Antibody Fv variants against a Bacillota heavy metal transport/detoxification protein

The binder covers a surface made mostly of beta strands, where the two ends of the target chain lie alongside strands from its middle and hydrophobic side chains mix with charged ones. The target is a heavy metal transport/detoxification protein from Bacillota, possibly a single domain of it, and the binder is an antibody Fv.

Target sequence: MLKKLSIEGMTCNHCVKRVENGLSELPGVKSVKVNLGSKSALVETEGEFDIQLLFNAVDEAGYDLTNVEVL

Starting design: VH: QVQLQQSGPRLVRPSQTLSLTCAISGDSISSLNFIWSWIRQSPSRGLEWLGRTLYLNDWKDDYAVSVKSRITVNPDTSRNQFTLQLNSVTPEDTALYYCARTDLGGTDGVWTFDYWGQGTLVTVSS VL: QSALTQPASVSGSPGQSITISCTGTSSDIGGYDYVSWYQQHPDKAPKVLLYEVSKRPSGVSSRFSGSKSGNTASLTISGLQAEDQADYHCSSASSEELYVFGGGTKLTVL

This is the structural model for those sequences.
């Protein structure tokens, strides 16, 4: 399943790497790509996936996950 | 400006393969910001989504249940285009075919088609 | 047969308001707020009027408004103008088919 994450607070490429690493470590995440220009990330998940894990991972990276859209 | 330019034959015989091409100018087809779809329109069924492709580390495809046994959507990054291939066509596949874009990074929503090709009327007939 | 049900035609006079309905199920309109509306003039591709039920893209007149209640979405066009004569299509996200469309509604401006 594909999800688009809307993320506030990312301002540099270091921010991007922190978010990508945090999301990639989650069990059930297959692919992650952060786009700084659009303040978003695309995430591919496998099976049933608890969206709260996404909120927690972005928060732990230091940023604010404001929306998750299933594609 | 972004443009989607369609090409392909307008007459196809039953049991043959329908092939259409959508050439993109103004954007890269492999940008992670975009989804590329094929949609068709007929008087009896109206608009009908057929399939999509998008790039996320590799190409991801989704197809409508009604055609998924017969359809392939093929990206071609070197030509910046994507194709529709629909096998084993019948007269029920006669329709006006469109390619269309969704902009995941834009403001028009992720379930909306913001740019469309000019349309190709394909007739399936003996 | 379209997955979403629209009236085949509606009509109105210049200056009036009209509403076009789009009815689905809990698997599409009822389950998601991803309803879009498209305007299509003869021999042209569809053009986005509304997305996410009621939002207007830049450049779309505020005469076009949208709403949703239960499994039914509505497009309202106020202050009808001759140029509004066109076909109108609704669409929704779907848990079963990803994208579903209505059969289309022909609007005639009298």
């Amino acid at each position: 399943m594909l999800k688009k994450l809307s993320i506030e607070g990312m301002t540099c490429n270091h921010c991007v790497k922190r978010v990508e690493n945090g999301l990639s470590e989650l069990p059930g995440v297959k692919s992650v790509k952060v786009n700084l220009g659009s303040k978003s990330a695309l995430v591919e998940t496998e099976g049933e996936f608890d969206i709260q894990l996404l909120f927690n991972a972005v928060d732990e990276a230091g940023y604010d996950l404001t929306n998750v859209e299933v594609l | 400006q972004v443009q989607l330019q369609q090409s392909g034959p307008r007459l196809v015989r039953p049991s043959q393969t329908l092939s259409l091409t959508c050439a993109i100018s103004g954007d890269s087809i492999s940008s992670l910001n975009f989804i590329w779809s094929w949609i068709r329109q007929s008087p009896s069924r109206g608009l009908e989504w057929l399939g999509r492709t998008l790039y996320l580390n590799d190409w991801k495809d989704d197809y409508a249940v009604s055609v998924k046994s017969r359809i392939t959507v093929n990206p071609d990054t070197s030509r910046n285009q994507f194709t529709l291939q629909l096998n084993s066509v019948t007269p029920e596949d006669t329709a006006l075919y469109y390619c269309a874009r969704t902009d995941l990074g834009g403001t028009d929503g992720v379930w909306t088609f913001d740019y469309w090709g000019q349309g190709t009327l394909v007739t399936v007939s003996s | 047969q379209s997955a979403l049900t629209q009236p085949a035609s509606v009509s109105g006079s210049p200056g009036q308001s009209i509403t076009i309905s789009c009815t689905g199920t809990s698997s599409d309109i009822g389950g998601y707020d991803y309803v879009s509306w498209y305007q299509q003039h003869p021999d042209k591709a569809p053009k986005v009027l509304l997305y996410e039920v009621s939002k207007r893209p830049s450049g779309v007149s505020s005469r076009f408004s949208g709403s949703k209640s239960g499994n039914t979405a509505s497009l309202t066009i106020s202050g009808l103008q001759a140029e509004d004569q066109a076909d109108y299509h609704c669409s929704s996200a779907s848990s079963e088919e990803l994208y579903v469309f209505g059969g289309g509604t022909k609007l005639t401006v009298l």

Every structure and outcome here is a model's prediction, and none comes from an experiment. Binder residues are labelled heavy or light, and unlabelled residues belong to the target. Numbering is sequential along each chain and follows no antibody scheme. Each mutant is made from, and compared with, the best design so far, called the parent sequence.

The first mutation is heavy Leu32 to Tyr, in CDR-H1, where the leucine rests against Lys33, Asn35 and Leu42. The calculation has no real preference, so the parent sequence stands. Tyrosine touches only Lys33, while heavy Val110 gains a contact with Lys4 and heavy Trp111 loses its hydrogen bond to the Val70 backbone. These shifts may roughly cancel.

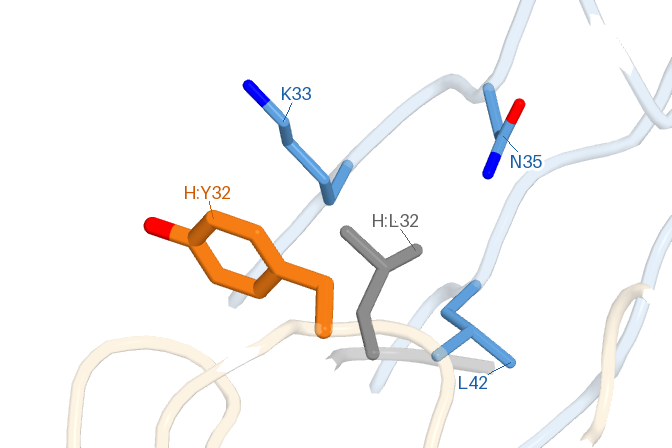
Heavy Leu32 to Tyr, with the old side chain in gray, the new one in orange, and target residues Lys33, Asn35 and Leu42 in blue. These views use one predicted model apiece and draw its polar contacts as dashes; a bond that most other predictions lack is treated as absent in the text.

Light Ala93 to Phe changes a CDR-L3 residue that has no consistent contact with the target. The mutant is favored by the calculation and becomes the parent sequence. Phenylalanine makes no lasting target contact either, so the contacts do not explain the gain, though the ring might support neighboring loops.

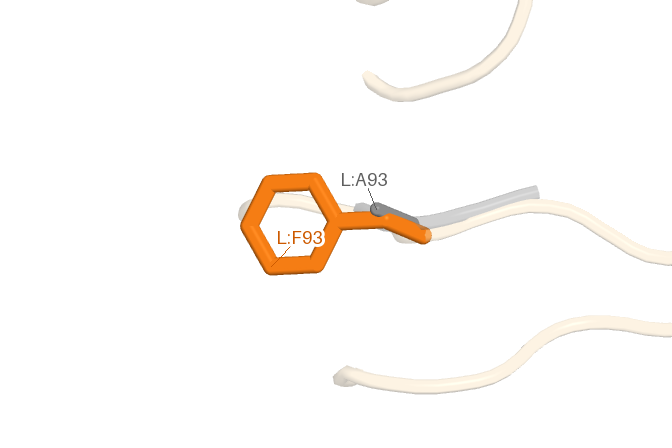
Light Ala93 to Phe, with no target residue near enough to be drawn.

Heavy Leu104 to Asp replaces a CDR-H3 residue whose side chain lies on Leu42 and Leu71 and whose backbone hydrogen-bonds to Lys4. The calculation strongly disfavors it, and leucine stays. The mutant cannot be placed reliably on the target, probably because a carboxylate is costly to bury against two leucines.

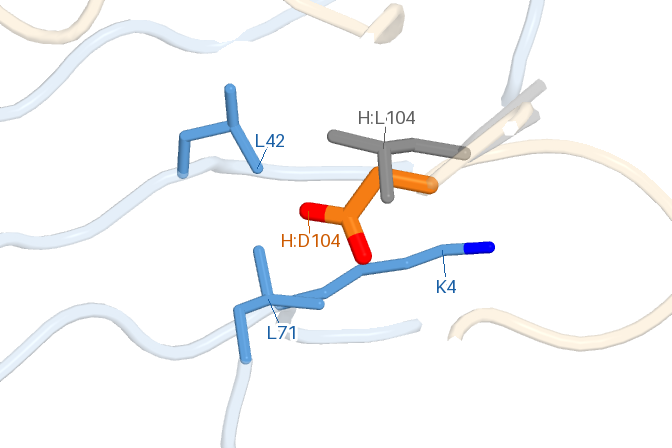
Heavy Leu104 to Asp, overlaid on the parent pose beside Lys4, Leu42 and Leu71.

Also in CDR-H3, heavy Trp111 to Phe alters a residue that touches Leu71 and hydrogen-bonds to the Val70 backbone. This mutant is disfavored and set aside. Phenylalanine still meets Leu71 but lacks the indole NH, and the missing hydrogen bond is a likely cost.

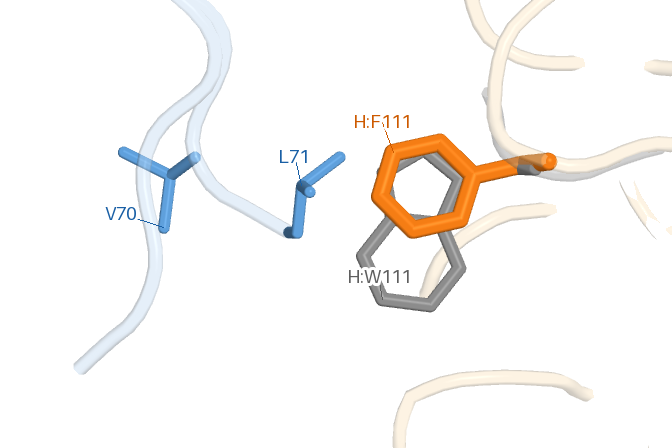
Heavy Trp111 to Phe, next to Val70 and Leu71.

Heavy Leu56 to Phe enlarges a CDR-H2 side chain that sits against Ser31, Lys33 and Leu42. The result is about even, leaving the parent sequence unchanged. The ring keeps those partners and adds Leu2 and Glu44, and heavy Asn57 gains a hydrogen bond to Lys33. Broader contact apparently brings no net benefit here.

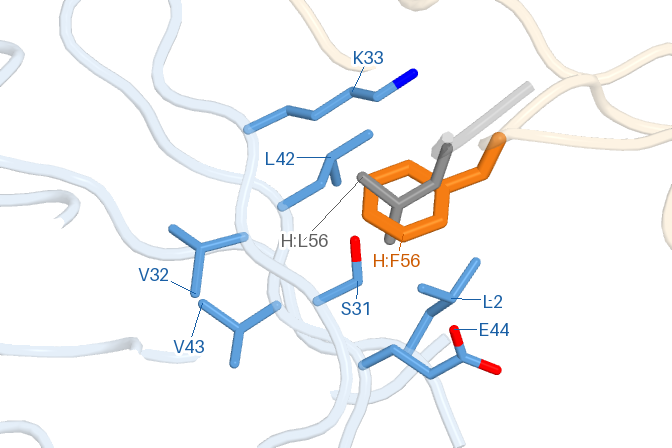
Heavy Leu56 to Phe, among target residues including Leu2, Ser31, Lys33, Leu42 and Glu44.

Heavy Trp111 to Arg puts a flexible, charged side chain in place of the indole that contacts Leu71 and the Val70 backbone. It is strongly favored by the calculation and is carried forward. Arginine lies along Leu71 and hydrogen-bonds to its backbone, and light Phe93 now reaches Met1. Leu71 ends the modelled chain, so a positive charge may suit its terminal carboxylate. That advantage might not hold if the natural protein continues past this point.

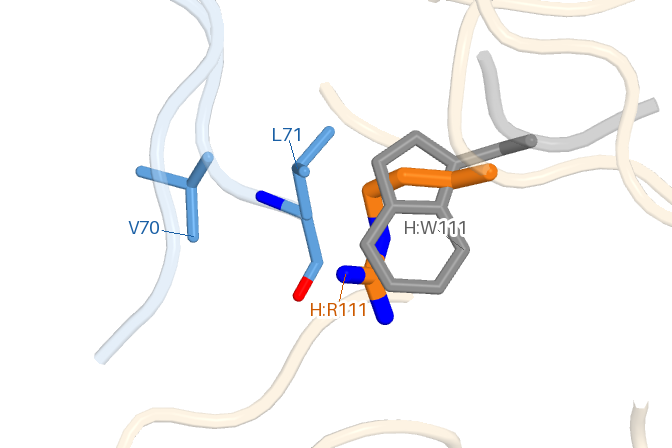
Heavy Trp111 to Arg, beside Val70 and Leu71.

Heavy Gly105 to Pro changes a CDR-H3 residue that only grazes Lys4. The mutant is heavily disfavored, and glycine is retained. Proline does make a contact with Ser38, but its ring restricts the backbone and removes an amide hydrogen, which may disturb the loop beside heavy Leu104.

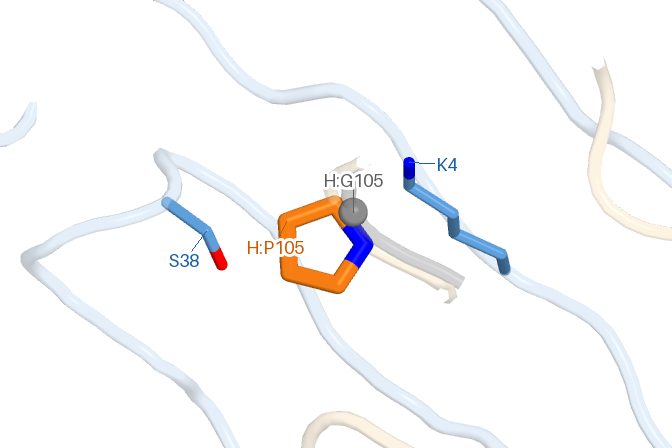
Heavy Gly105 to Pro, with Lys4 and Ser38.

In CDR-H2, heavy Leu54 to Met exchanges a side chain in contact with Leu2. The calculation is essentially indifferent, so leucine remains. Methionine leans on Leu42 and Leu71 instead, while heavy Lys60 picks up Leu2. One hydrophobic arrangement seems to serve about as well as the other.

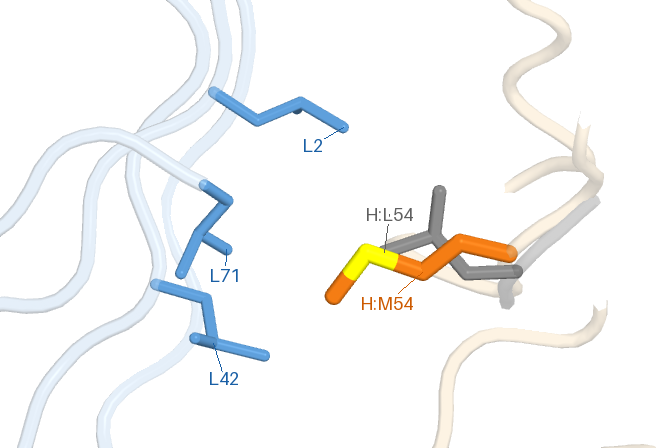
Heavy Leu54 to Met, near Leu2, Leu42 and Leu71.

Heavy Leu104 to Val shortens the residue that covers Leu42 and Leu71 and bonds to Lys4 through its backbone. The calculation favors this mutation, and it joins the parent sequence. Valine preserves all of those interactions, the backbone of heavy Gly106 adds a hydrogen bond to Lys4, and heavy Arg111 comes against Val70. A compact, beta-branched side chain may let the loop settle better while keeping the nonpolar character that aspartate lacks.

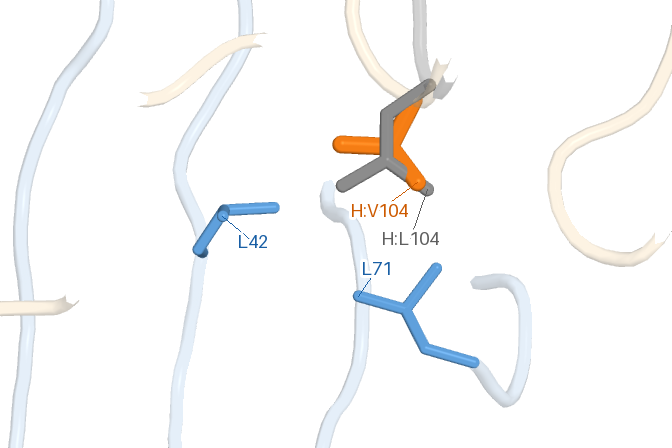
Heavy Leu104 to Val, with Leu42 and Leu71.

Heavy Arg111 to Gln removes the charge from a residue that now touches Val70 and Leu71 and bonds to the Leu71 backbone. The mutant is disfavored, and arginine stays. Glutamine still touches Leu71 but bonds to the Val70 backbone, and light Tyr34 loses the hydrogen bond it makes there in the parent sequence. Both the lost charge and this exchange of partners could contribute.

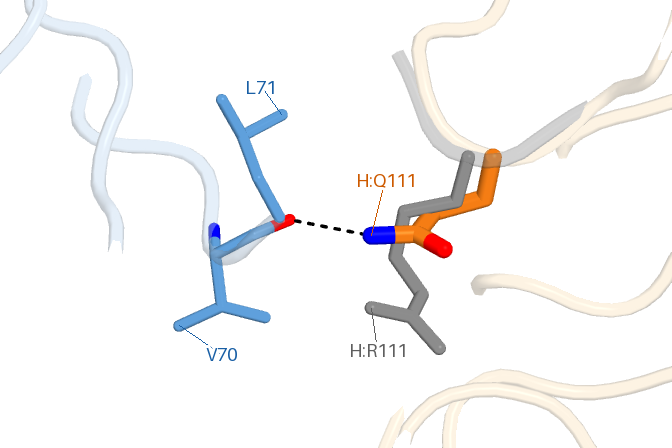
Heavy Arg111 to Gln, alongside Val70 and Leu71.

Light Phe93 to Ala restores the starting residue where the ring now rests on Met1 and Val70. The calculation disfavors the reversal, so phenylalanine is kept. Alanine has no consistent target contact, and both heavy Arg111 and light Tyr34 stop packing against Val70. This suggests that the ring helps seat its neighbors as well as covering the target itself.

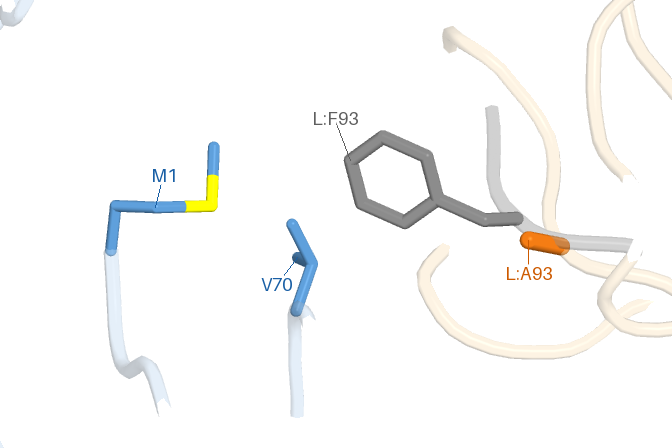
Light Phe93 to Ala, with Met1 and Val70.

Heavy Arg111 to Tyr places an aromatic ring where arginine meets Val70 and Leu71 and bonds to the latter's backbone. This mutant is strongly disfavored and goes no further. Tyrosine touches Leu71 and hydrogen-bonds to the backbones of both residues, and new bonds link heavy Gly105 to Ser38 and light Tyr34 to Glu69. However, heavy Ile35 leaves Leu71, and CDR-H2 loses the bonds from heavy Asn57 to the Val32 backbone and from heavy Lys60 to Ser31. A bond to Leu71 alone is evidently not enough, and the neutral, rigid ring may shift the wider interface.

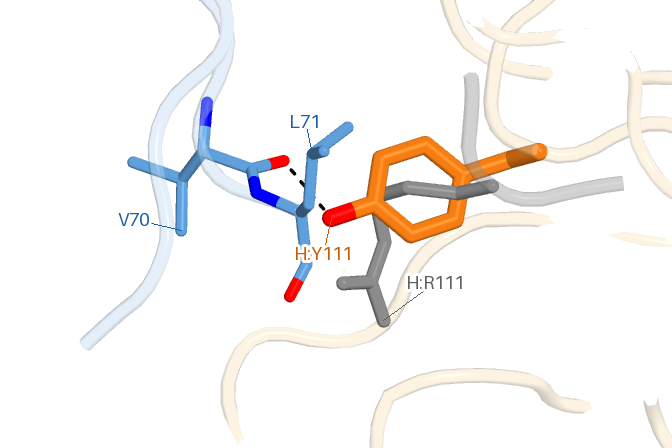
Heavy Arg111 to Tyr, next to Val70 and Leu71.

Heavy Leu32 to Lys brings a charge to the CDR-H1 position lying over Lys33, Asn35 and Leu42. The calculation disfavors it by a wide margin, and the parent sequence is unchanged. No dependable bound arrangement emerges. Since uncharged tyrosine is tolerated in the starting design, repulsion from Lys33 or burial of a charge near Leu42 is a plausible cause.

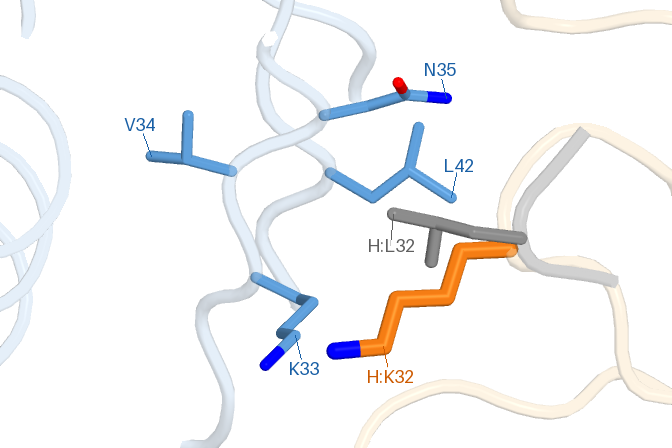
Heavy Leu32 to Lys, overlaid on the parent pose with Lys33, Val34, Asn35 and Leu42.

Heavy Arg111 to Ile substitutes a branched hydrocarbon for the side chain that contacts Val70 and Leu71 and bonds to the Leu71 backbone. It is disfavored, and arginine is retained. Isoleucine makes no persistent contact with the target. Light Tyr32 reaches Val70 and light Phe93 trades Met1 for Leu71, while heavy Ile35 loses Leu71 and heavy Val110 loses Glu69. Isoleucine is probably too short and nonpolar to engage the chain end.

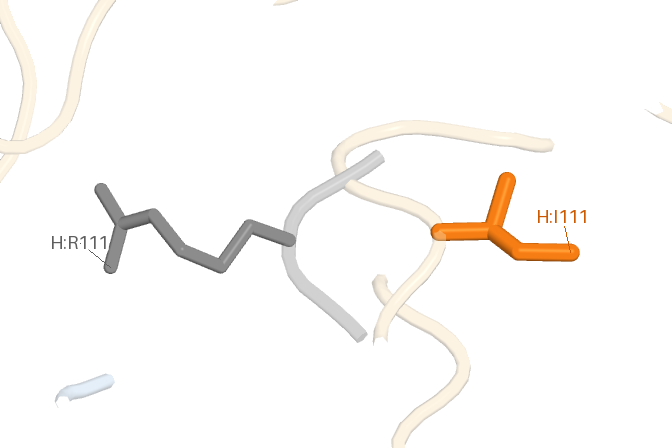
Heavy Arg111 to Ile, with the parent binder overlaid on the mutant's pose and no target residue near enough to be drawn.

Heavy Asn33 to Val replaces the CDR-H1 amide that hydrogen-bonds to Asn35. The calculation disfavors the change, so it is dropped. Valine only brushes Asn35 and Ser38, and heavy Arg111 loses its contact with Val70. The simplest reading is that Asn35 needs a polar partner.

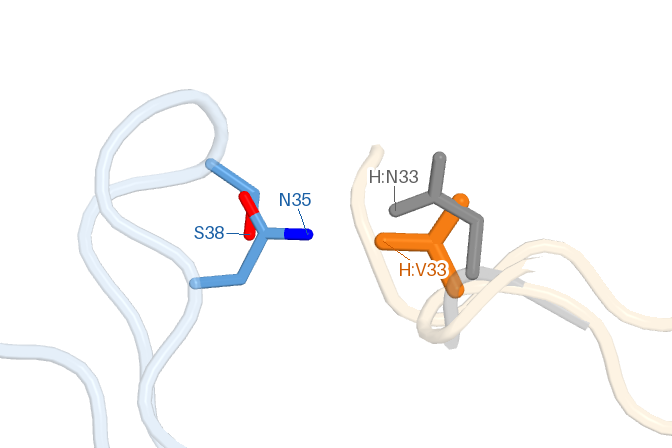
Heavy Asn33 to Val, near Asn35 and Ser38.

Heavy Leu56 to Phe is made again, now in a parent sequence carrying heavy Val104 and heavy Arg111, with the leucine still against Ser31, Lys33 and Leu42. Here it is strongly disfavored, and leucine stays. The ring keeps those contacts and adds Leu2, and heavy Val110 reaches Lys4. Heavy Asn57 switches its hydrogen bond from the Val32 backbone to Lys33, while heavy Lys60 loses its bond to Ser31 and its packing against Glu44. The extra bulk, neutral earlier, seems to disrupt the way CDR-H2 fits in this background.

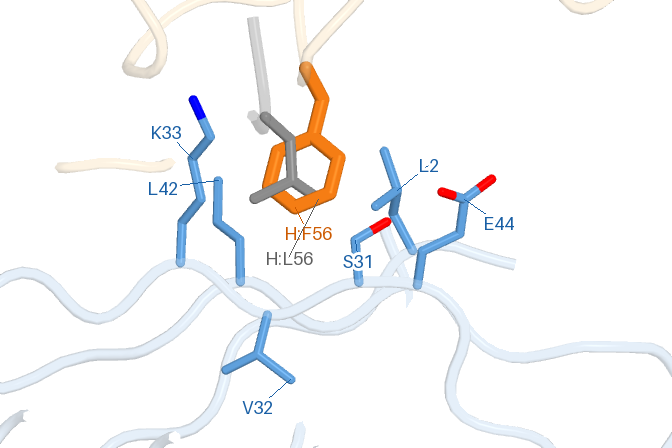
Heavy Leu56 to Phe, with Leu2, Ser31, Val32, Lys33, Leu42 and Glu44.

Heavy Asn33 to Asp turns the hydrogen-bonding partner of Asn35 into an acid of similar shape. The mutant comes out about level with the parent sequence, which keeps asparagine. Aspartate also bonds to Asn35. Taken with the valine result, this suggests that the hydrogen bond matters more than whether an amide or a carboxylate supplies it.

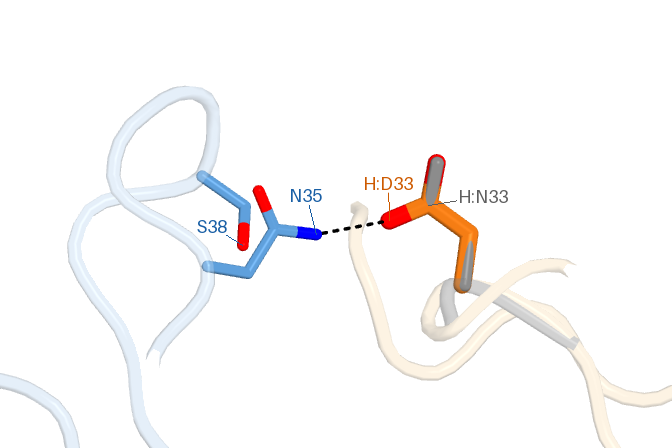
Heavy Asn33 to Asp, beside Asn35 and Ser38.

Light Tyr34 to Lys alters a CDR-L1 residue that lies against Val70 and hydrogen-bonds to its backbone. The calculation strongly disfavors this mutant, and tyrosine remains. Lysine keeps both interactions and forms a salt bridge with Glu69. Heavy Arg111 also pairs with Glu69 but comes close to the like charge of Lys4. Meanwhile heavy Asn33 loses its bond to Asn35, heavy Ile35 leaves Leu71, and heavy Val104 leaves Leu42. The new charge pairs may draw the heavy chain out of position.

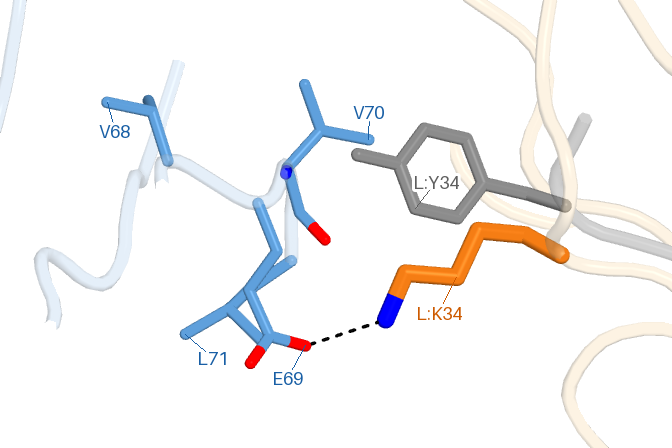
Light Tyr34 to Lys, with Val68, Glu69, Val70 and Leu71.

The best design overall combines light Ala93 to Phe, heavy Trp111 to Arg and heavy Leu104 to Val. It is strongly favored over the starting design, and its interface is predicted with confidence.

Final design: VH: QVQLQQSGPRLVRPSQTLSLTCAISGDSISSLNFIWSWIRQSPSRGLEWLGRTLYLNDWKDDYAVSVKSRITVNPDTSRNQFTLQLNSVTPEDTALYYCARTDVGGTDGVRTFDYWGQGTLVTVSS VL: QSALTQPASVSGSPGQSITISCTGTSSDIGGYDYVSWYQQHPDKAPKVLLYEVSKRPSGVSSRFSGSKSGNTASLTISGLQAEDQADYHCSSFSSEELYVFGGGTKLTVL

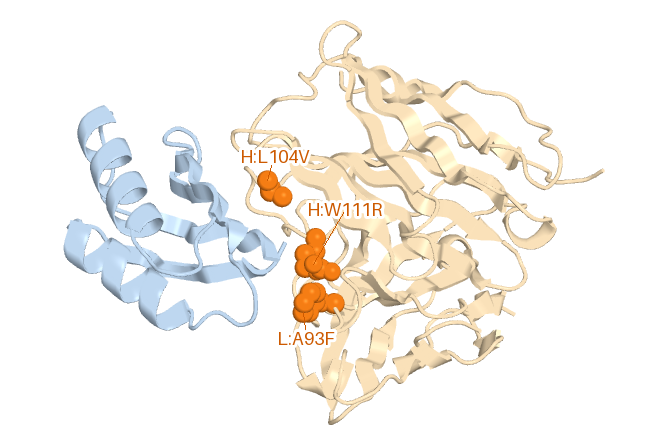
The whole final complex, with the target in pale blue, the binder in pale orange, and the side chains that differ from the start as orange spheres.

For this target, the predictions favor a binder that covers the hydrophobic patch of Leu2, Leu42 and Leu71 and offers hydrogen bonds to the backbone at Val70 and Leu71. Arginine is preferred at heavy 111 over every aromatic, neutral polar or aliphatic residue tried. Heavy 104 does best with compact, nonpolar valine, followed by glycine at heavy 105, in a loop whose backbone bonds to Lys4. Phenylalanine at light 93 and tyrosine at light 34 complete the cover over Met1 and Val70.

Along the middle strands, the predictions favor an uncharged, largely hydrophobic residue at heavy 32, asparagine or aspartate at heavy 33 facing Asn35, and leucine or methionine at heavy 54. Leucine at heavy 56 appears to leave room for heavy Asn57 and heavy Lys60 to engage Val32, Ser31 and Glu44. The changes to avoid are aspartate at heavy 104, proline at heavy 105, lysine at heavy 32 or light 34, and, in the final background, phenylalanine at heavy 56. An added contact or salt bridge is a poor guide to predicted affinity when contacts elsewhere on the interface are lost with it.